Mutating a nanobody against Nitrobacter citrate lyase acyl carrier protein

The target is the citrate lyase acyl carrier protein from Nitrobacter, or possibly one domain of it. The site spans several strands and their adjoining loops, mixing small hydrophobic side chains with polar and charged ones.

Target sequence: MSSWTLGARKPLQGDGLEIDITIDGGDPLTLDTLEAETLEAGLGKALAGIDNASGRISCVNAATQIIVAVDKVTVASLRYEKAERLRGHLKELLAGKGTEFSDSGAVEDQPHTSVP

Starting nanobody (VHH) sequence: QVQLVESGGGLVQAGGTLKLSCAASGSLSSLNLVAWYRQAPGKQRELVASILGTGRTDYADSVKGRFTISKDNAENTLYLRMNSLKPEDTAVYYCKAIEFTRDSLEQYWGQGTQVTVSS

All structures and binding effects described here are computed predictions; none is measured. Residues are numbered sequentially along each chain, not by an antibody scheme.

In the starting model, the binder's CDR2 and nearby framework meet the target from Ala62 to Ile67, while CDR3 lies across target residues including Asp51, Val60 and Lys72. Each trial makes one mutation in the parent, the best design so far, and is compared with it.

Trial 1, Q107F in CDR3, is predicted to diminish binding. The binder's Gln107 only grazes target Asp51, and with phenylalanine there the complex cannot be placed reliably. An aromatic ring may be a poor neighbour for a carboxylate that prefers water or polar partners. The starting design remains the parent.

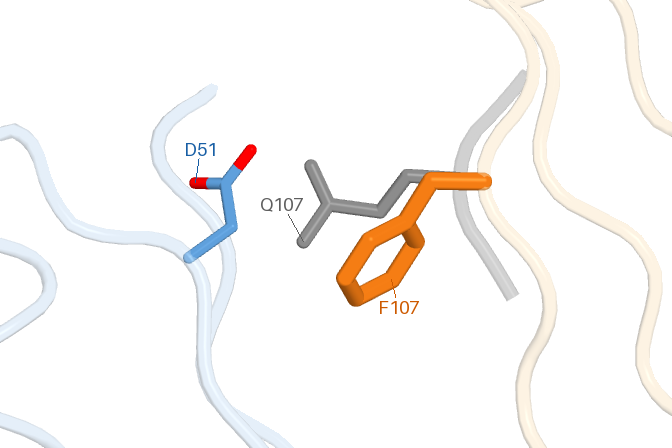
Q107F laid onto the parent's pose near target Asp51, with the old side chain gray, the new one orange and the target blue. The close-ups each come from a single predicted structure, whose polar contacts are dashed; only those that persist from model to model count as bonds in the text.

Trial 2 makes T101L in CDR3, which outperforms the parent in silico by a wide margin. Threonine and leucine both just brush target Lys72, so the contacts do not explain the gain. Replacing a polar, beta-branched residue might change the shapes the loop prefers. T101L is carried forward.

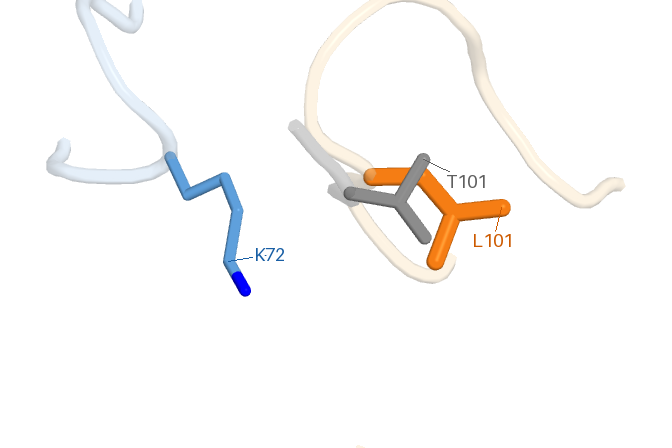
T101L beside target Lys72.

In trial 3, R102I in CDR3 is expected to help. The arginine makes only glancing contact with target Gly55, Arg56 and Lys72, whereas isoleucine rests against target Asp71 and Lys72. Next door, binder Asp103 gains packing and hydrogen bonds with target Gly55. Removing a positive charge near two basic target residues plausibly lets the loop settle closer. The parent now carries T101L and R102I.

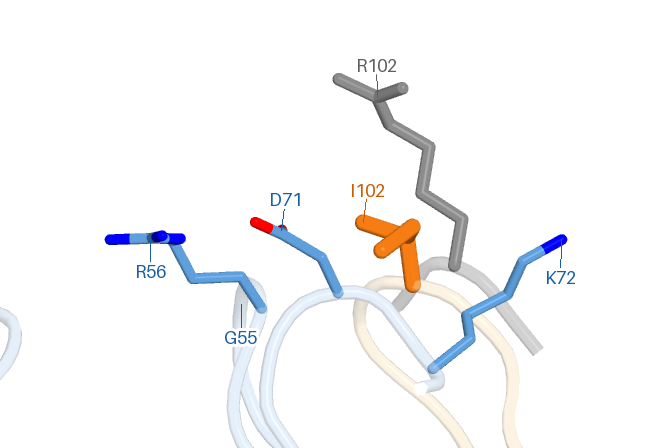
R102I with target Gly55, Arg56, Asp71 and Lys72.

Trial 4, Q107K, is predicted to be harmless but no improvement. Lysine turns the glutamine's faint contact with target Asp51 into a hydrogen bond to that residue's backbone. Taken with trial 1, this suggests that the position accepts a flexible polar side chain more readily than an aromatic one. Gln107 stays.

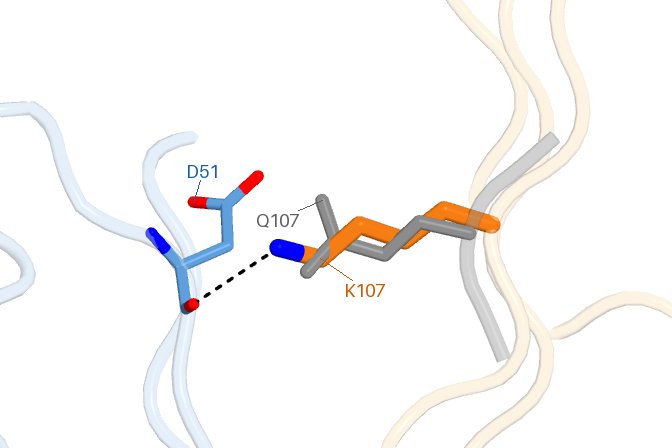
Q107K next to target Asp51.

Trial 5 introduces L33W in CDR1, and the variant underperforms in silico. In the parent, Leu33 lightly touches target Val60, Asn61, Ala62 and Ile67. Tryptophan presses on target Ala62, Ile67 and Thr74, and the pose shifts. Binder Asn32 and Tyr37 gain hydrogen bonds, but binder Leu47 leaves target Asn61, Ala62 and Ala63 for Gln65. The large ring seems to push the binder out of a better fit, and it is not kept.

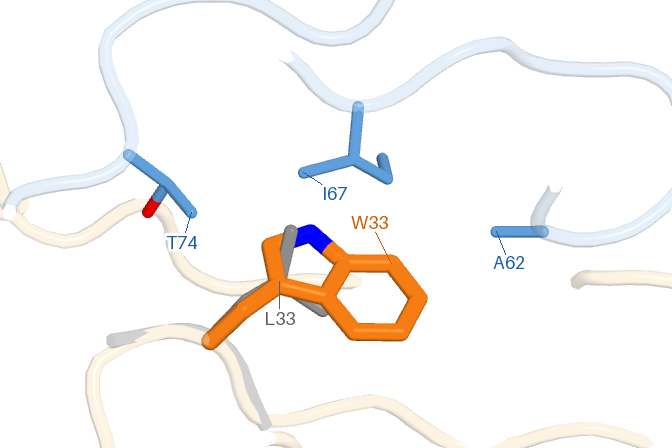
L33W with target Ala62, Ile67 and Thr74, the parent laid onto the new pose.

For trial 6, D103G in CDR3 leaves predicted binding about the same. Glycine gives up the aspartate's packing and side-chain hydrogen bond with target Gly55, but keeps the bond between the two backbones. That bond needs no side chain and may be the useful part of the contact. The parent is unchanged.

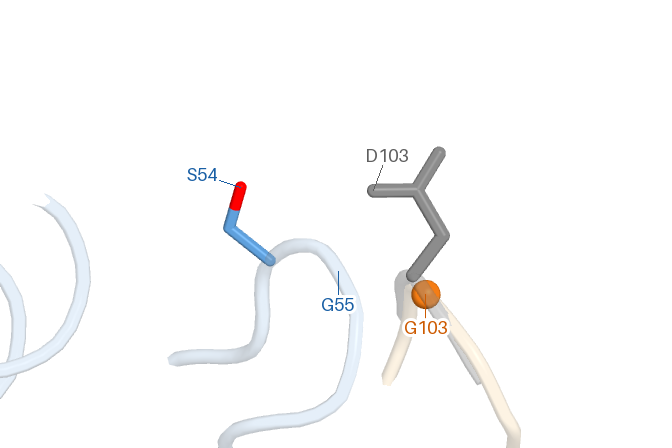
D103G alongside target Ser54 and Gly55.

Trial 7, L28I in CDR1, is expected neither to help nor to hurt. Neither isomer makes a lasting contact with the target, so a conservative swap here has little to act on. Leu28 is retained.

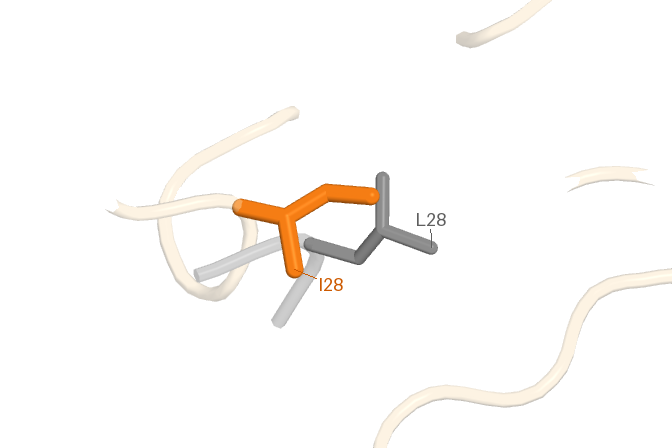
L28I, with no target residue near enough to draw.

Trial 8 makes L52Y in CDR2, which performs on a par with the parent in silico. Leucine lies against target Ile67. Tyrosine keeps that contact, reaches target Ala62 and hydrogen-bonds to target Gln65. The additions bring no evident benefit, perhaps because the new bond only replaces bonds to water. The mutation is set aside.

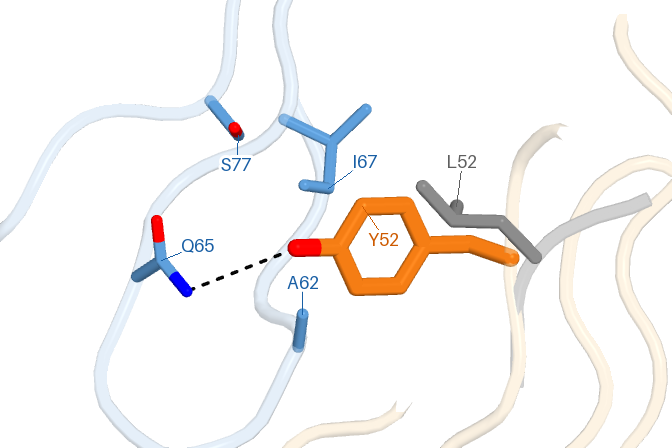
L52Y among target Ala62, Gln65, Ile67 and Ser77.

In trial 9, F100Q in CDR3 is predicted to be very harmful. The parent's Phe100 covers target Ser58, Val60, Ala69 and Lys72, while the glutamine variant yields no dependable binding pose. Valine, alanine and the hydrocarbon stem of lysine offer a largely nonpolar surface, which probably suits a flat ring much better than an amide. Phe100 stays.

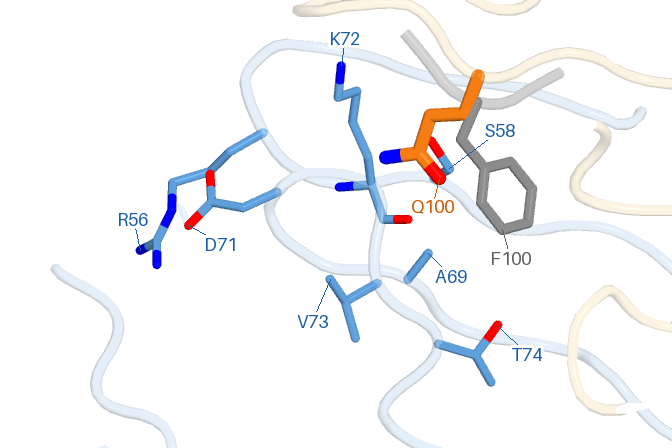
F100Q laid onto the parent's pose, with target residues including Ser58, Val60, Ala69 and Lys72.

Trial 10, L52I, is predicted to be neutral. Isoleucine sits against target Ile67 as leucine does. Leucine, isoleucine and tyrosine all make this contact and fare alike, so the position appears undemanding about the shape of its hydrophobic group. The parent keeps Leu52.

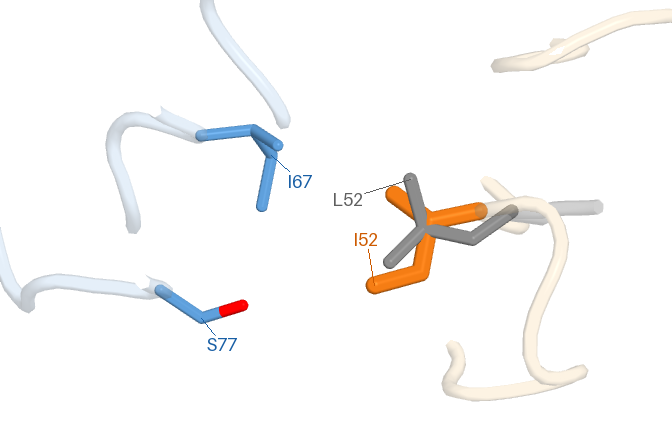
L52I near target Ile67 and Ser77.

Trial 11 brings S50Y into CDR2 and is expected to hurt badly. Binder Ser50 fits against target Ala62 and hydrogen-bonds to its backbone. With tyrosine, the model finds no convincing arrangement of the two proteins. The likely reason is that a ring has no room where the target loop comes this close. The variant is dropped.

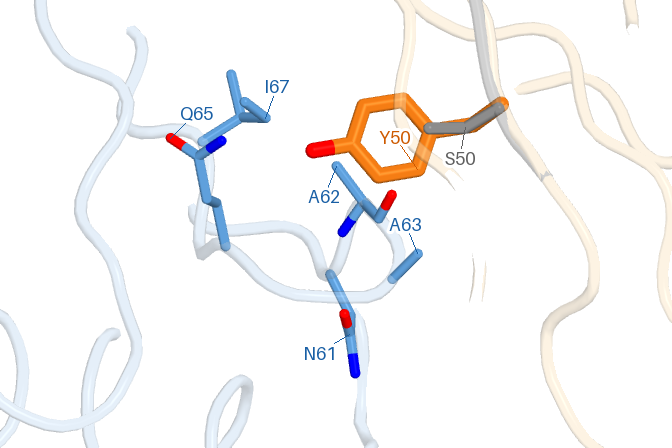
S50Y laid onto the parent's pose, with target Asn61, Ala62, Ala63, Gln65 and Ile67.

Trial 12, L33G, is predicted to diminish binding sharply. Although Leu33 only skims target Val60, Asn61, Ala62 and Ile67, removing its side chain leaves no trustworthy pose. Leucine may fill space at the interface, or glycine may loosen CDR1. Since tryptophan also fares worse, a medium-sized side chain looks best suited, and Leu33 remains.

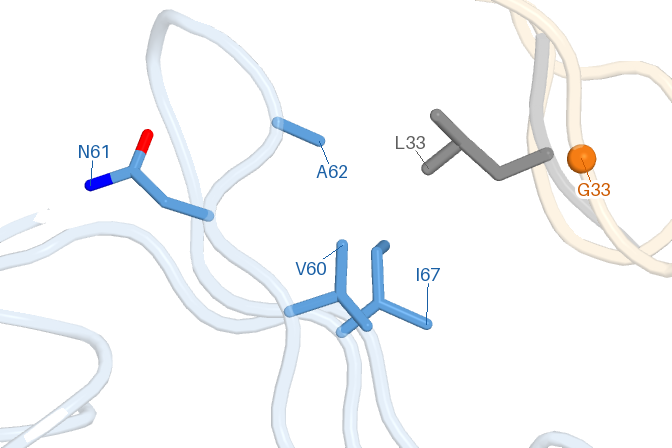
L33G with target Val60, Asn61, Ala62 and Ile67.

With L105V in CDR3, trial 13 greatly underperforms the parent in silico. Leucine spans target Asp51, Asn52, Ala53 and Val60. Valine holds on to Val60 alone, and the binder adopts a different pose. Both side chains are hydrophobic, so the loss probably reflects valine's shorter reach or its branching close to the backbone. Leu105 is kept.

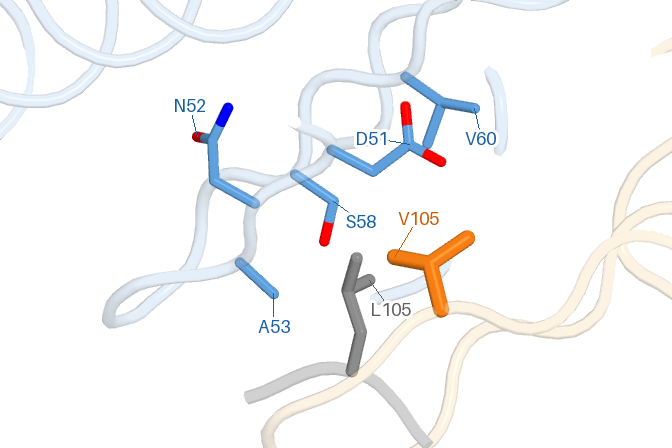
L105V with target Asp51, Asn52, Ala53, Ser58 and Val60.

Trial 14 makes K96N at the base of CDR3, a change predicted to be severely harmful. Lysine forms a salt bridge with target Asp51, whereas the shorter, neutral asparagine has no stable target contact. The pose slides: binder Asn32 and Leu33 gain contacts, but binder Leu47 loses target Asn61 and Ala63, and binder Ser50 loses its hydrogen bond to target Ala62. The charge pair may therefore help align the whole interface. Lys96 stays.

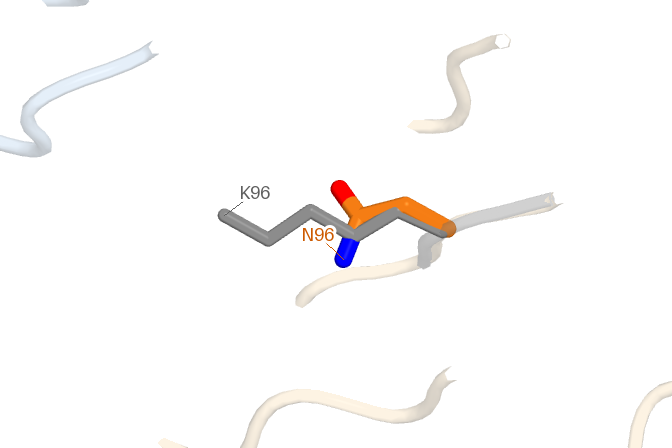
K96N with the parent laid onto the new pose and no target residue close enough to show.

In trial 15, R56H in CDR2 is predicted to be harmless. The binder's Arg56 hydrogen-bonds to target Ser77, and histidine makes no persistent contact in its place. That bond appears dispensable, but nothing is gained by removing it, so the parent stands.

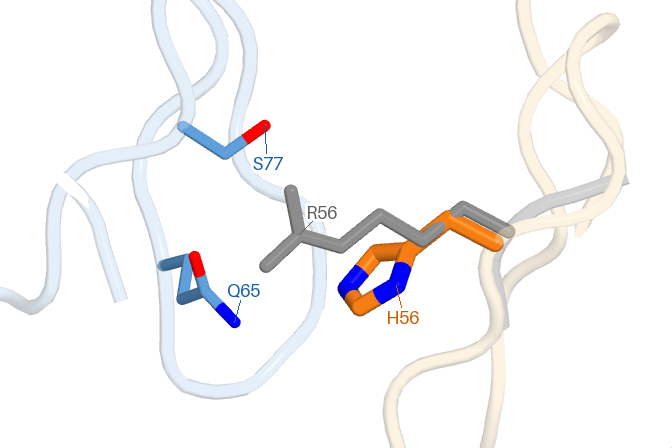
Binder mutation R56H near target Gln65 and Ser77.

Trial 16, F100L, is expected to hurt a great deal. Leucine keeps the contact with target Lys72 but loses Ser58, Val60 and Ala69. Binder Asp103 also loses its packing and hydrogen bonds with target Gly55. As neither glutamine nor leucine can stand in, the breadth of the ring seems to matter, both for covering the strands and for positioning the rest of the loop. Phe100 is retained.

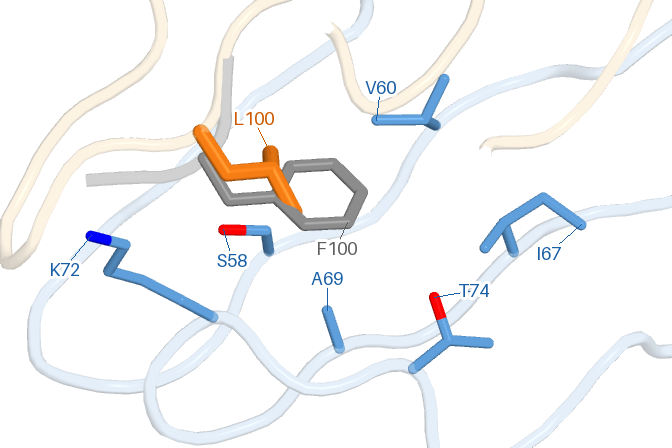
F100L with target Ser58, Val60, Ile67, Ala69, Lys72 and Thr74.

Trial 17 makes E106A in CDR3 and is predicted to boost binding. Neither glutamate nor alanine contacts the target consistently, so direct interactions offer no explanation. Removing a negative charge from a loop that passes target Asp51 could contribute, as could a change in the loop's conformation. E106A joins the parent.

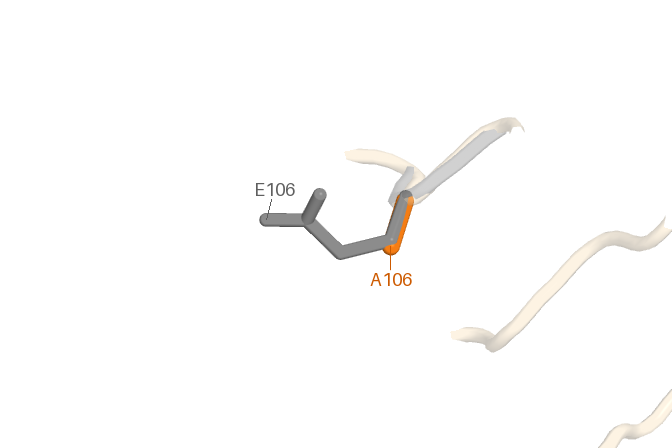
E106A, with no target residue within drawing range.

Trial 18, S50N, underperforms heavily in silico. Asparagine still lies against target Ala62, but its hydrogen bond goes to the backbone of Ala63 instead. Binder Asp58 loses its packing against target Ala62 and its hydrogen bonds to target Thr64. Together with S50Y, this suggests that even modest extra bulk disturbs the network around the target loop. Ser50 stays.

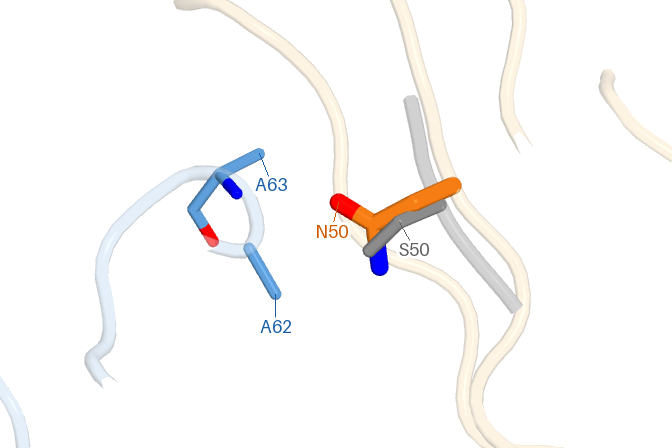
S50N beside target Ala62 and Ala63.

The best design is the parent produced in trial 17, carrying T101L, R102I and E106A, all in CDR3. It far outperforms the starting nanobody in silico, and its interface is predicted with moderate confidence.

Final sequence: QVQLVESGGGLVQAGGTLKLSCAASGSLSSLNLVAWYRQAPGKQRELVASILGTGRTDYADSVKGRFTISKDNAENTLYLRMNSLKPEDTAVYYCKAIEFLIDSLAQYWGQGTQVTVSS

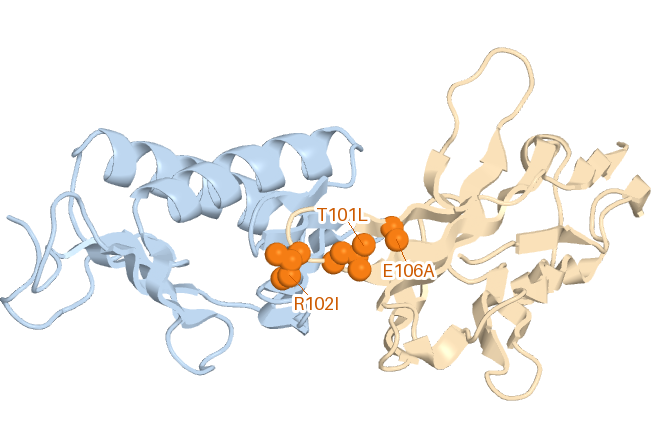
The final complex, with the target pale blue, the binder pale orange and the side chains changed by T101L, R102I and E106A as orange spheres.

Against this target, the predictions favor a binder whose CDR3 covers the surface around target Val60 and pairs a positive charge with target Asp51. That means a broad aromatic ring at binder position 100, a hydrophobic side chain with leucine's reach at 105, and lysine at 96. At the target loop around Ala62, they favor a small hydrogen-bonding serine at binder position 50 and a medium-sized leucine at 33. Binder Leu47, Asp58 and Ile98 also form part of the modelled interface, though no trial mutates them.

Elsewhere in CDR3, the predictions prefer isoleucine to arginine at 102, against target Asp71 and Lys72. They also prefer leucine at 101 and alanine at 106, for reasons the contacts leave open. Binder positions 28, 52, 56 and 103 tolerate the substitutions tried. The changes to avoid are enlarging Ser50, making Leu33 much larger or smaller, trimming Phe100 or Leu105, removing the Lys96 salt bridge and placing phenylalanine at 107. An added contact is not enough to improve predicted binding, especially when it displaces the contacts already holding the target loop.